Replacements in a nanobody directed at an HPr-related protein

A methionine on one of the target's helices was the most distinctive residue of the site, a flexible, nonpolar side chain with isoleucine and leucine nearby and charged loops alongside. The target was an HPr-related phosphotransferase system protein from Eubacteriales, possibly a single domain of it, and the binder was a 126-residue nanobody. All structures and binding effects described here were predicted by computation, and none was measured in a laboratory.

Target sequence: MKTLTARIKVPEGLHVKPASKIFMEARKYGCRITAFGSERQADCKNIMELLSLEAAFGEELRFEFDGAGEEKAREAFKLLLRET

Starting nanobody: QVQLVESGGGLVQAGDSLRLSCAASGRTFSDYGYGWFRQALGKEREFVAVIFRRRGTIYYTDSVKGRFTISRDNAKNTVYLQMNSLKPEDTAVYYCARGGYVPVPGTRYRKPKLYWGQGTQVTVSS

Predicted starting complex, target first:
């Protein structure tokens, strides 16, 4: 299992556009990818769950990558989340 | 025991409007929102729209933005999708989804659980 922590840099928060980018990237890997907010978790392969985090600008999310391709998935998210 | 019943689908012509309804039944105290998804023949189920309970936040997929409107009537426990300016590309089975939360044992986290309706067919002819 690999982990990554990132802050939401989009002023509008984790809305459809950044959530869709996470969703599309997550689908490339076989591992389970879970995002954790303060009280909620979401499957990154499900856009409605990601949006349900209602993560605001500046909020820190923790990602867990567990399974096949977890290292490559974490590295891809590291690059993706620098832009978001 | 949560059930979702979609209605309002049918056969229409391009440019027409349709209103889909999703009636939620059964007890629920932990809903976070409702959404509409669609699945065209031979394709994956795709996100269309979502409305969240806490802040009333609404999102749409780009291809329906400006044409479709999601709304909620809390008194009727019903969610709607108003579909205007329909195109043949909108042809699909439309599914209502309800998002609830369940506790994750041994943690302070809750995880989402999706409940699906059986779908209603929308066919748009040119």
């Amino acid at each position: 299992m690999k982990t990554l922590t990132a802050r939401i840099k989009v002023p509008e928060g984790l809305h459809v556009k950044p959530a869709s980018k996470i969703f599309m990237e997550a689908r490339k890997y076989g591992c389970r990818i879970t995002a954790f907010g303060s009280e909620r978790q979401a499957d990154c392969k499900n856009i409605m769950e990601l949006l349900s985090l209602e993560a605001a600008f500046g909020e820190e999310l923790r990602f867990e990558f567990d399974g096949a391709g977890e290292e490559k998935a974490r590295e891809a998210f590291k690059l993706l989340l620098r832009e978001t | 025991q949560v059930q979702l019943v979609e209605s309002g689908g049918g056969l229409v012509q391009a440019g027409d409007s349709l209103r889909l309804s999703c009636a939620a039944s059964g007890r629920t105290f932990s809903d976070y929102g409702y959404g509409w998804f669609r699945q065209a023949l031979g394709k994956e189920r795709e996100f269309v729209a979502v409305i969240f309970r806490r802040r009333g936040t609404i999102y749409y997929t780009d291809s329906v933005k400006g044409r479709f409107t999601i709304s909620r009537d809390n008194a009727k426990n019903t969610v709607y999708l108003q579909m205007n300016s329909l195109k043949p590309e909108d042809t699909a089975v439309y599914y209502c989804a309800r998002g609830g939360y369940v506790p994750v044992p041994g943690t302070r986290y809750r995880k989402p659980k999706l409940y699906w309706g059986q779908g209603t067919q929308v066919t748009v002819s040119s």

Residues are numbered sequentially along each chain, not by an antibody scheme. In the starting model, the methionine, target M48, lay against binder Y32, F37, V50 and L114. The nanobody's CDR2 reached target L51, S52 and E54, while CDR3 ran along the target stretch from F36 to Q41. Each variant was made from the best design so far, called the baseline, and compared with it.

Variant 1. Y101F, in CDR3, left predicted affinity about the same. The tyrosine had rested against target R40 and hydrogen-bonded to both R40 and S52. Phenylalanine, lacking the hydroxyl, gave up those bonds but kept its ring against both residues. The hydroxyl therefore seemed to add little, perhaps because water can satisfy the same polar groups. The starting design remained the baseline.

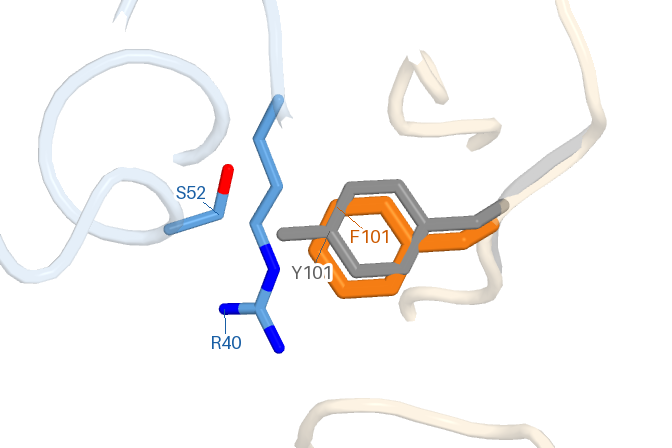
Y101F beside target R40 and S52, with the old side chain in gray, the new one in orange and target residues in blue. Here and below, any dashes link polar atoms that lie close in one sampled model; a bond that most other predictions lack is treated as absent in the text.

Variant 2. R54N and Y59F, both in CDR2, were together neither favored nor disfavored by the calculation. Binder R54 had formed a salt bridge with target E54 while lying near the like charge of target R40. Asparagine made a hydrogen bond to E54 instead, so the loss of an attraction may have been offset by relief of a repulsion. F59 covered target H15, V16 and L51 just as the tyrosine had. Neither replacement was kept.

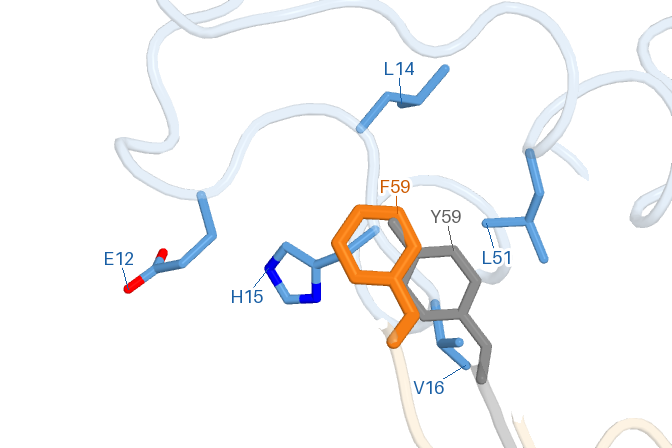
Y59F with target L14, H15, V16 and L51.

Variant 3. Y109D and L114Q, in CDR3, gave a poorer predicted binder. Binder Y109 had lain across target F36, E39 and R40, and L114 against M48. The variant could not be placed on the target with confidence, so its contacts were unknown. Putting an acid near E39 and a polar amide beside methionine could each have been costly. The baseline stood.

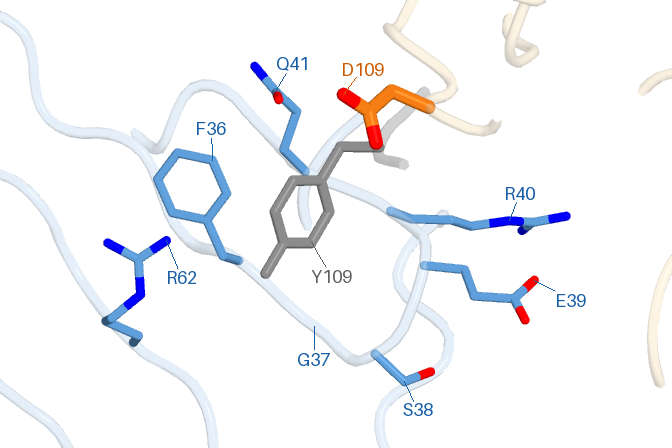
Y109D with target F36, E39, R40 and Q41.

Variant 4. With P112M, in CDR3, predicted affinity rose sharply. The proline had touched target E49, whereas methionine reached S52 on the same helix. Elsewhere, binder F47 gained contact with target L51, Y101 with S52 and V104 with Q41, while Y32 left M48 and S52 and K111 left Q41. A longer, flexible, nonpolar side chain probably fitted the helix surface better and let the surrounding residues settle. This variant became the baseline.

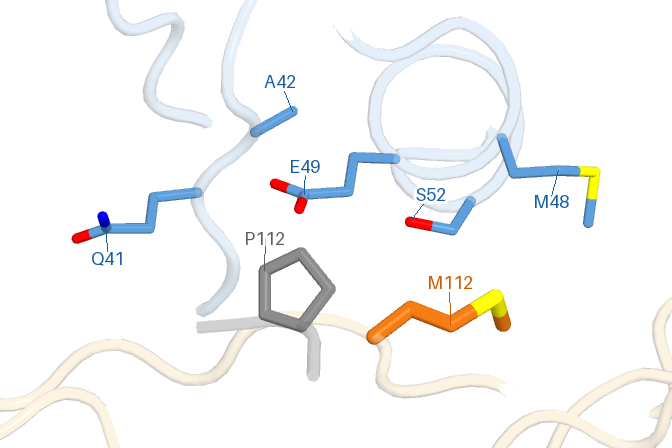
P112M with target M48, E49 and S52.

Variant 5. Y109L and R110Y, in CDR3, were expected to reduce affinity. In this baseline, binder Y109 spanned target F36, E39, R40 and Q41 and hydrogen-bonded to R62, but leucine reached only F36 and E39. Y110 retained the arginine's backbone hydrogen bonds to target E39 and Q41, which need no particular side chain. The reduced coverage at 109 was a plausible cause, although the two replacements were not separated. Both were discarded.

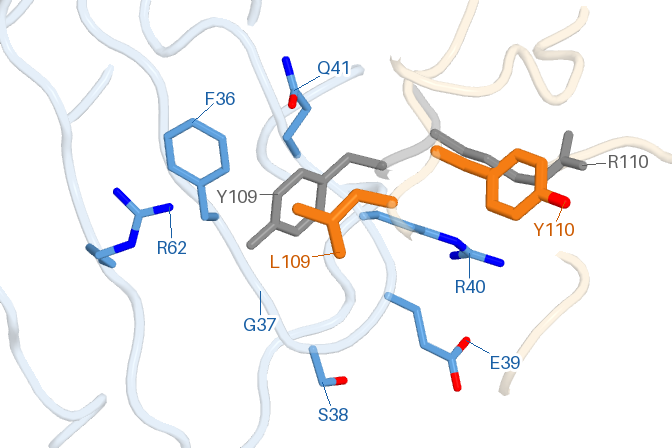
Y109L and R110Y with target F36, E39, R40, Q41 and R62.

Variant 6. G100D and Y101F, in CDR3, produced a better predicted binder. Neither glycine nor aspartate at 100 made steady contact with the target, and F101 again lay against target R40 and S52 without the tyrosine's hydrogen bonds. Salt bridges appeared from binder D31 to target R40 and from binder R54 to target E39, while the bond from Y109 to target R62 disappeared. Since Y101F alone had been neutral, the aspartate may have helped indirectly by shaping the loop, but it was never tested alone. Both replacements entered the baseline.

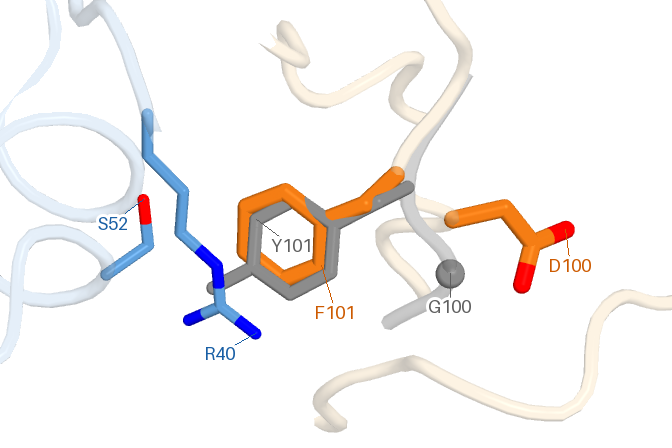
G100D and Y101F with target R40 and S52.

Variant 7. F52S and R54M, in CDR2, made the nanobody far less likely to bind, by the model. Binder F52 had covered target L51, S52 and E54, and R54 had formed salt bridges with E39 and E54. Neither new side chain held a steady contact, and framework F47 also came away from target V16 and L51. Removing a large ring and a positive charge together apparently loosened this side of the interface. The baseline was retained.

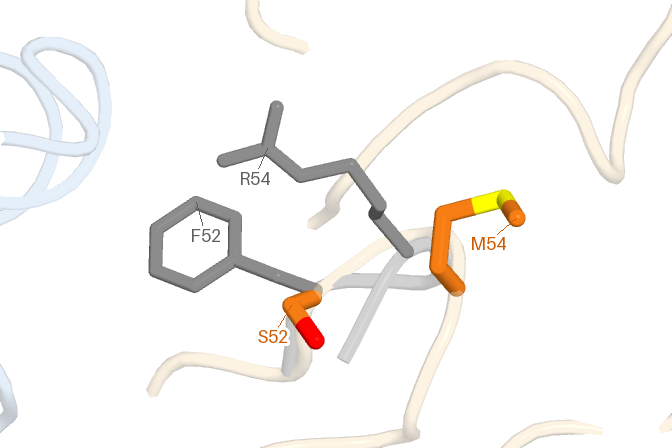
F52S and R54M, with the old binder laid onto the new pose and no target residue near enough to be drawn.

Variant 8. G33S in CDR1 and Y109I in CDR3 were strongly disfavored by the calculation. Binder G33 had only grazed target M48, and serine made no steady contact. Isoleucine at 109 kept target E39, R40 and Q41 but lost F36, and binder R108 lost its hydrogen bond to the backbone of target S38. As in variant 5, an aliphatic side chain covered less than the tyrosine ring, though giving up the glycine could also have disturbed CDR1. Neither was carried forward.

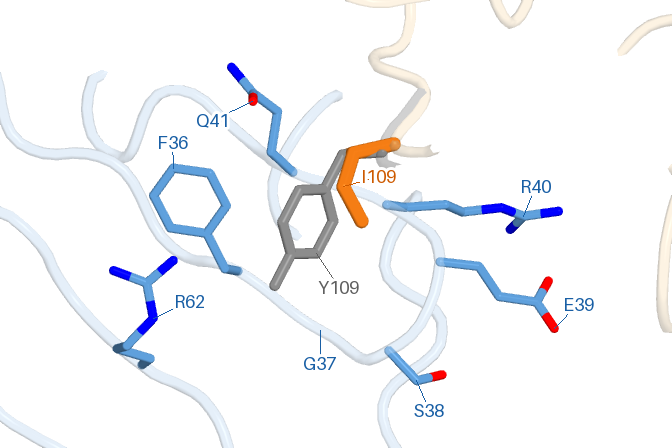
Y109I with target F36, S38, E39, R40 and Q41.

Variant 9. Predicted affinity fell with R54Q in CDR2 and F101W in CDR3. Glutamine exchanged the arginine's salt bridges with target E39 and E54 for a hydrogen bond to R40. Tryptophan touched the same target residues as phenylalanine, R40 and S52, and the salt bridge from binder D31 to R40 was lost. The missing charge may have mattered more here than in variant 2, where the baseline lacked the bridge to E39, but the bulkier ring could also have contributed. The baseline did not change.

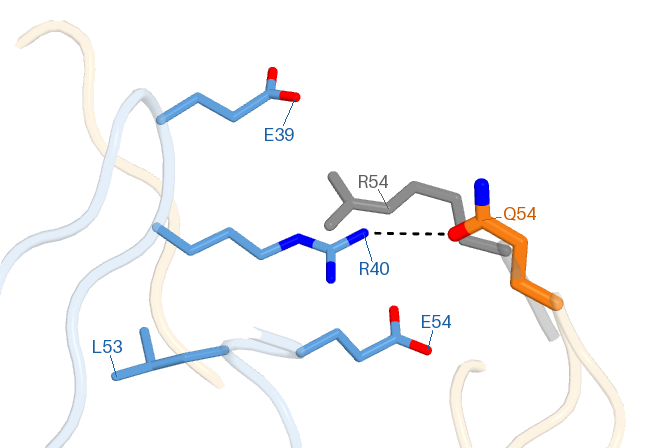
R54Q with target E39, R40, L53 and E54.

Variant 10. F101N and M112A, in CDR3, gave a much poorer predicted binder. Binder F101 had lain against target R40 and S52, whereas asparagine scarcely reached R40. M112, which in this baseline spanned target M48, E49 and S52, became an alanine touching only E49. Binder Y32 moved onto R40 and S52, but several salt bridges were lost. Shrinking two neighboring nonpolar side chains probably left the area around target S52 poorly filled, and the pair was dropped.

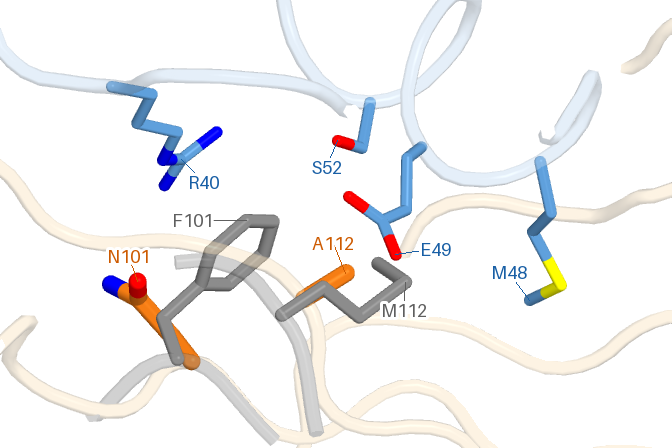
F101N and M112A with target R40, M48, E49 and S52.

Variant 11. M112Q, in CDR3, was expected to reduce affinity. Glutamine kept the contact with target S52 but lost M48 and E49, and the adjacent binder K111 lost its salt bridge to E49. Because glutamine is close to methionine in length, this single replacement suggested that position 112 needed nonpolar character as well as reach. Methionine was kept.

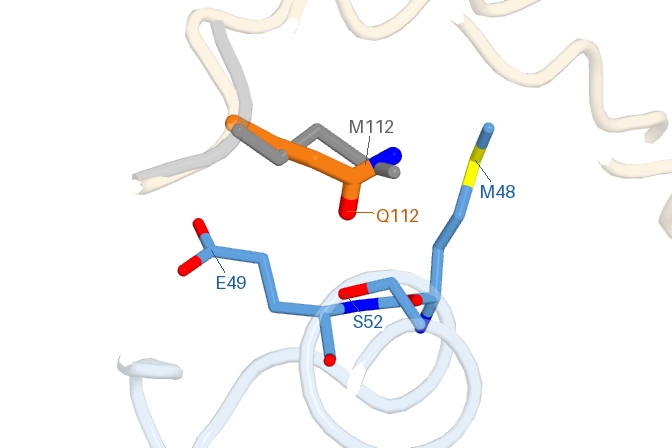
M112Q with target M48, E49 and S52.

Variant 12. A97M, at the base of CDR3, made no appreciable difference to predicted affinity. Alanine had been at the limit of contact with target M48, and methionine sat firmly against it. Binder F47 and F52 also gained contact with M48 and R55 formed a salt bridge with target E59, while K111 left Q41. The added contacts brought no evident benefit, perhaps because M48 was already well covered. The baseline kept its alanine.

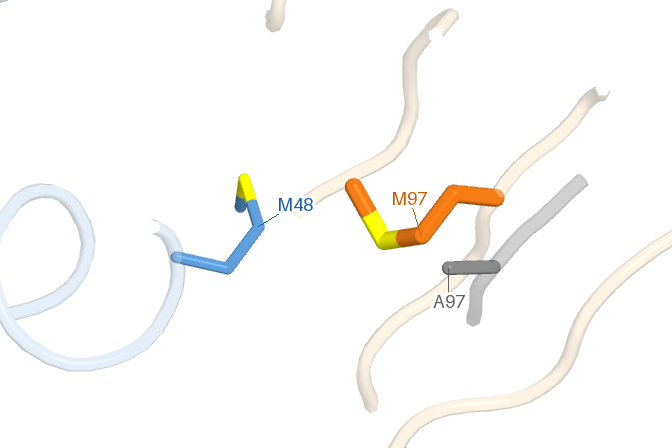
A97M beside target M48.

Variant 13. F101G and R108N, in CDR3, made binding less likely, by the model. Glycine gave up the ring's contacts with target R40 and S52, and binder Y32 moved onto them, as in variant 10. Asparagine at 108 lost the arginine's hydrogen bond to the backbone of target S38 and only brushed E39. The salt bridges from binder D31 to target R40 and from R54 to target E39 also broke. The result was consistent with a need for a ring at 101, without isolating it, and neither replacement was adopted.

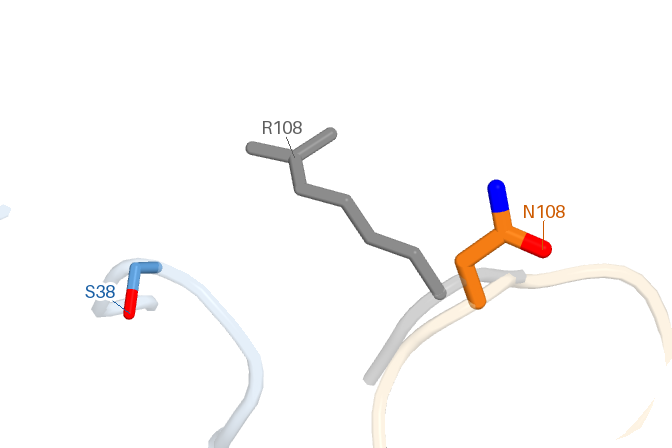
R108N beside target S38.

Variant 14. With V50K and G56I, in CDR2, predicted affinity fell steeply. Lysine still touched target M48, as valine had, but brought a charge to a nonpolar patch. Binder G56 had just reached target E54, whereas isoleucine made no steady contact, and the neighboring R55 lost its hydrogen bond to the E54 backbone. Burial of a charge, strain from replacing a loop glycine, or both could have been responsible. The baseline was left as it was.

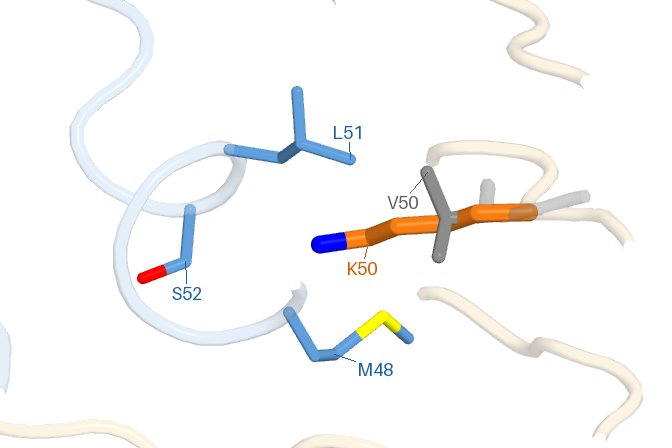
V50K with target M48, L51 and S52.

Variant 15. Y32P in CDR1 and T57S in CDR2 were expected to enhance affinity. Position 32 had no steady contact with the target before or after. Serine at 57 kept the threonine's hydrogen bond and close contact with target E54 and added a bond from its own backbone. Binder V50 also gained contact with target L51 and F52 with M48, and R54 bonded to the backbone of target L53. The smaller serine may have let CDR2 sit closer, and proline may have stiffened CDR1, but their shares were not resolved. The pair joined the baseline.

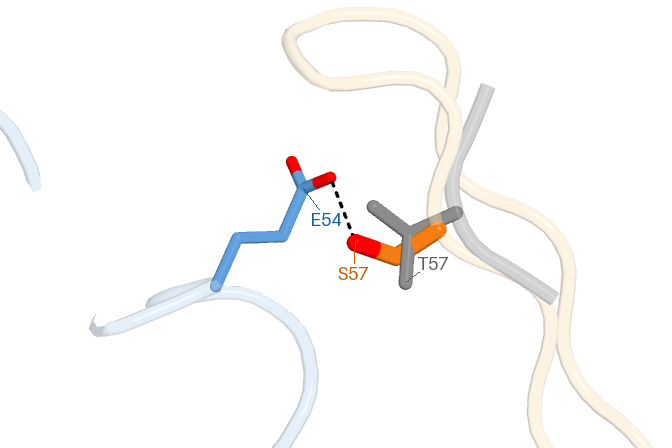
T57S beside target E54.

Variant 16. S57L in CDR2 and R110K in CDR3 yielded a far poorer predicted binder. Leucine still touched target E54 but made neither of the serine's hydrogen bonds. Binder V50 lost target L51, and F52 lost M48 and E54. K110 preserved the backbone pairing with target E39 and Q41. The contact changes pointed toward the bulky, nonpolar leucine displacing CDR2, although a cost from the lysine was not excluded. Both were set aside.

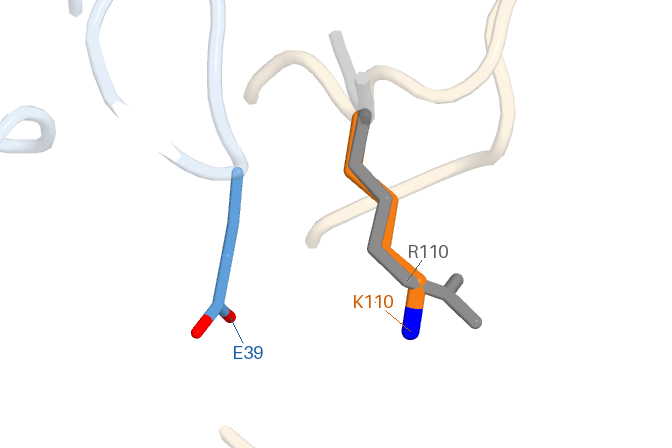
R110K beside target E39.

Variant 17. The calculation disfavored G56D in CDR2 combined with R110K in CDR3. The lysine again kept the backbone bonds to target E39 and Q41. Aspartate lost the glycine's faint contact with target E54, and binder S57 lost its backbone hydrogen bond to that residue. As in variant 14, replacing G56 coincided with the loss of a neighbor's bond to E54, suggesting that the loop relied on glycine's flexibility. Repulsion between the two acids or an effect of R110K was also possible. The baseline remained.

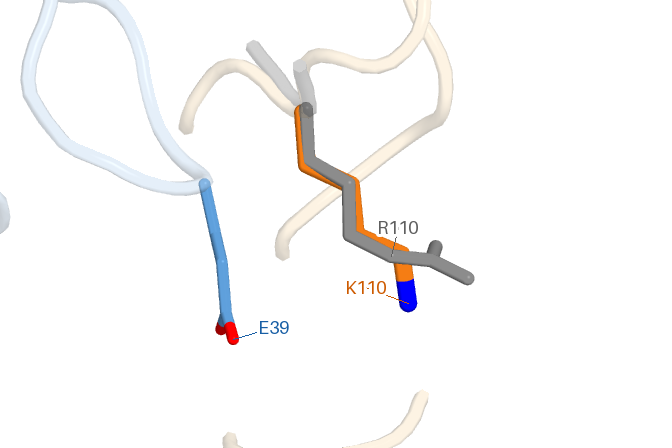
R110K with target E39.

Variant 18. D31P in CDR1 and R108K in CDR3 lowered predicted affinity. In this baseline, binder D31 was only marginally in contact with target R40, and proline made no steady contact. Lysine at 108 skimmed target S38 and E39 just as arginine had. These small differences did not explain the result, and neither replacement was kept.

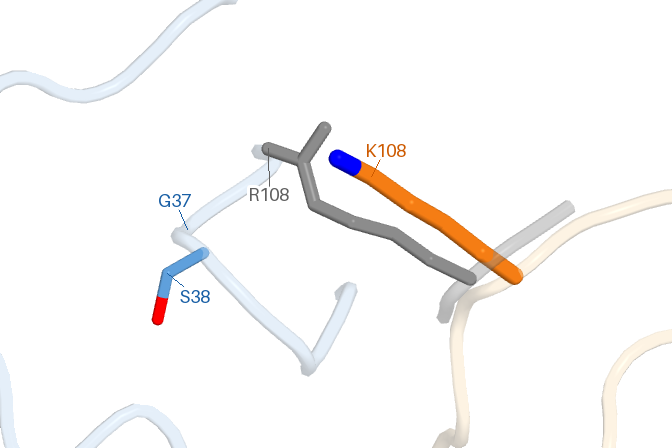
R108K with target G37 and S38.

The best design overall was variant 15, which carried Y32P, T57S, G100D, Y101F and P112M. It was a far better predicted binder than the starting nanobody, and its interface was modelled with confidence.

Final nanobody: QVQLVESGGGLVQAGDSLRLSCAASGRTFSDPGYGWFRQALGKEREFVAVIFRRRGSIYYTDSVKGRFTISRDNAKNTVYLQMNSLKPEDTAVYYCARGDFVPVPGTRYRKMKLYWGQGTQVTVSS

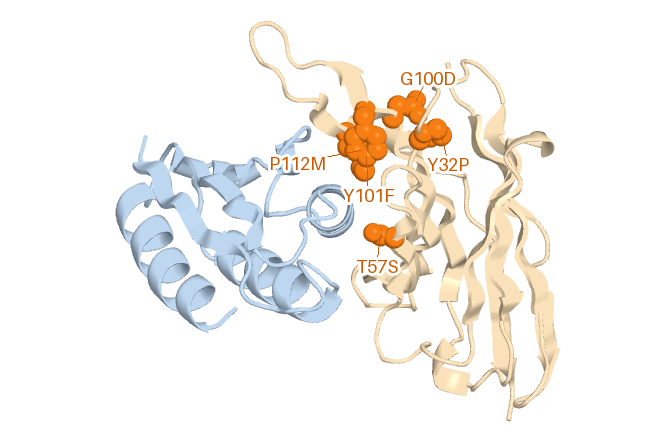
The final complex, with the target in pale blue, the binder in pale orange and side chains that differ from the start as orange spheres.

Taken together, the predictions favored a nonpolar cover over target V16, I47, M48 and L51, supplied by binder F37, F47, V50, F52, Y59, M112 and L114. The clearest evidence was at position 112, where methionine was preferred to both proline and glutamine in single replacements. Extra bulk at 97 added nothing evident. The predictions also favored an aromatic ring at 101 against target R40 and S52, with no need for a hydroxyl, and tyrosine at 109 across target F36 to Q41, next to the backbone pairing made by R110. Around target E54, they favored glycine at 56, a small hydrogen-bonding residue at 57 and, less certainly, arginine at 54.

The calculation disfavored variants that put charged or polar side chains against target M48, removed the rings at 52, 101 or 109, replaced G56 or placed a bulky nonpolar residue at 57. Most of these replacements were tested in pairs, so their individual costs remained inferences.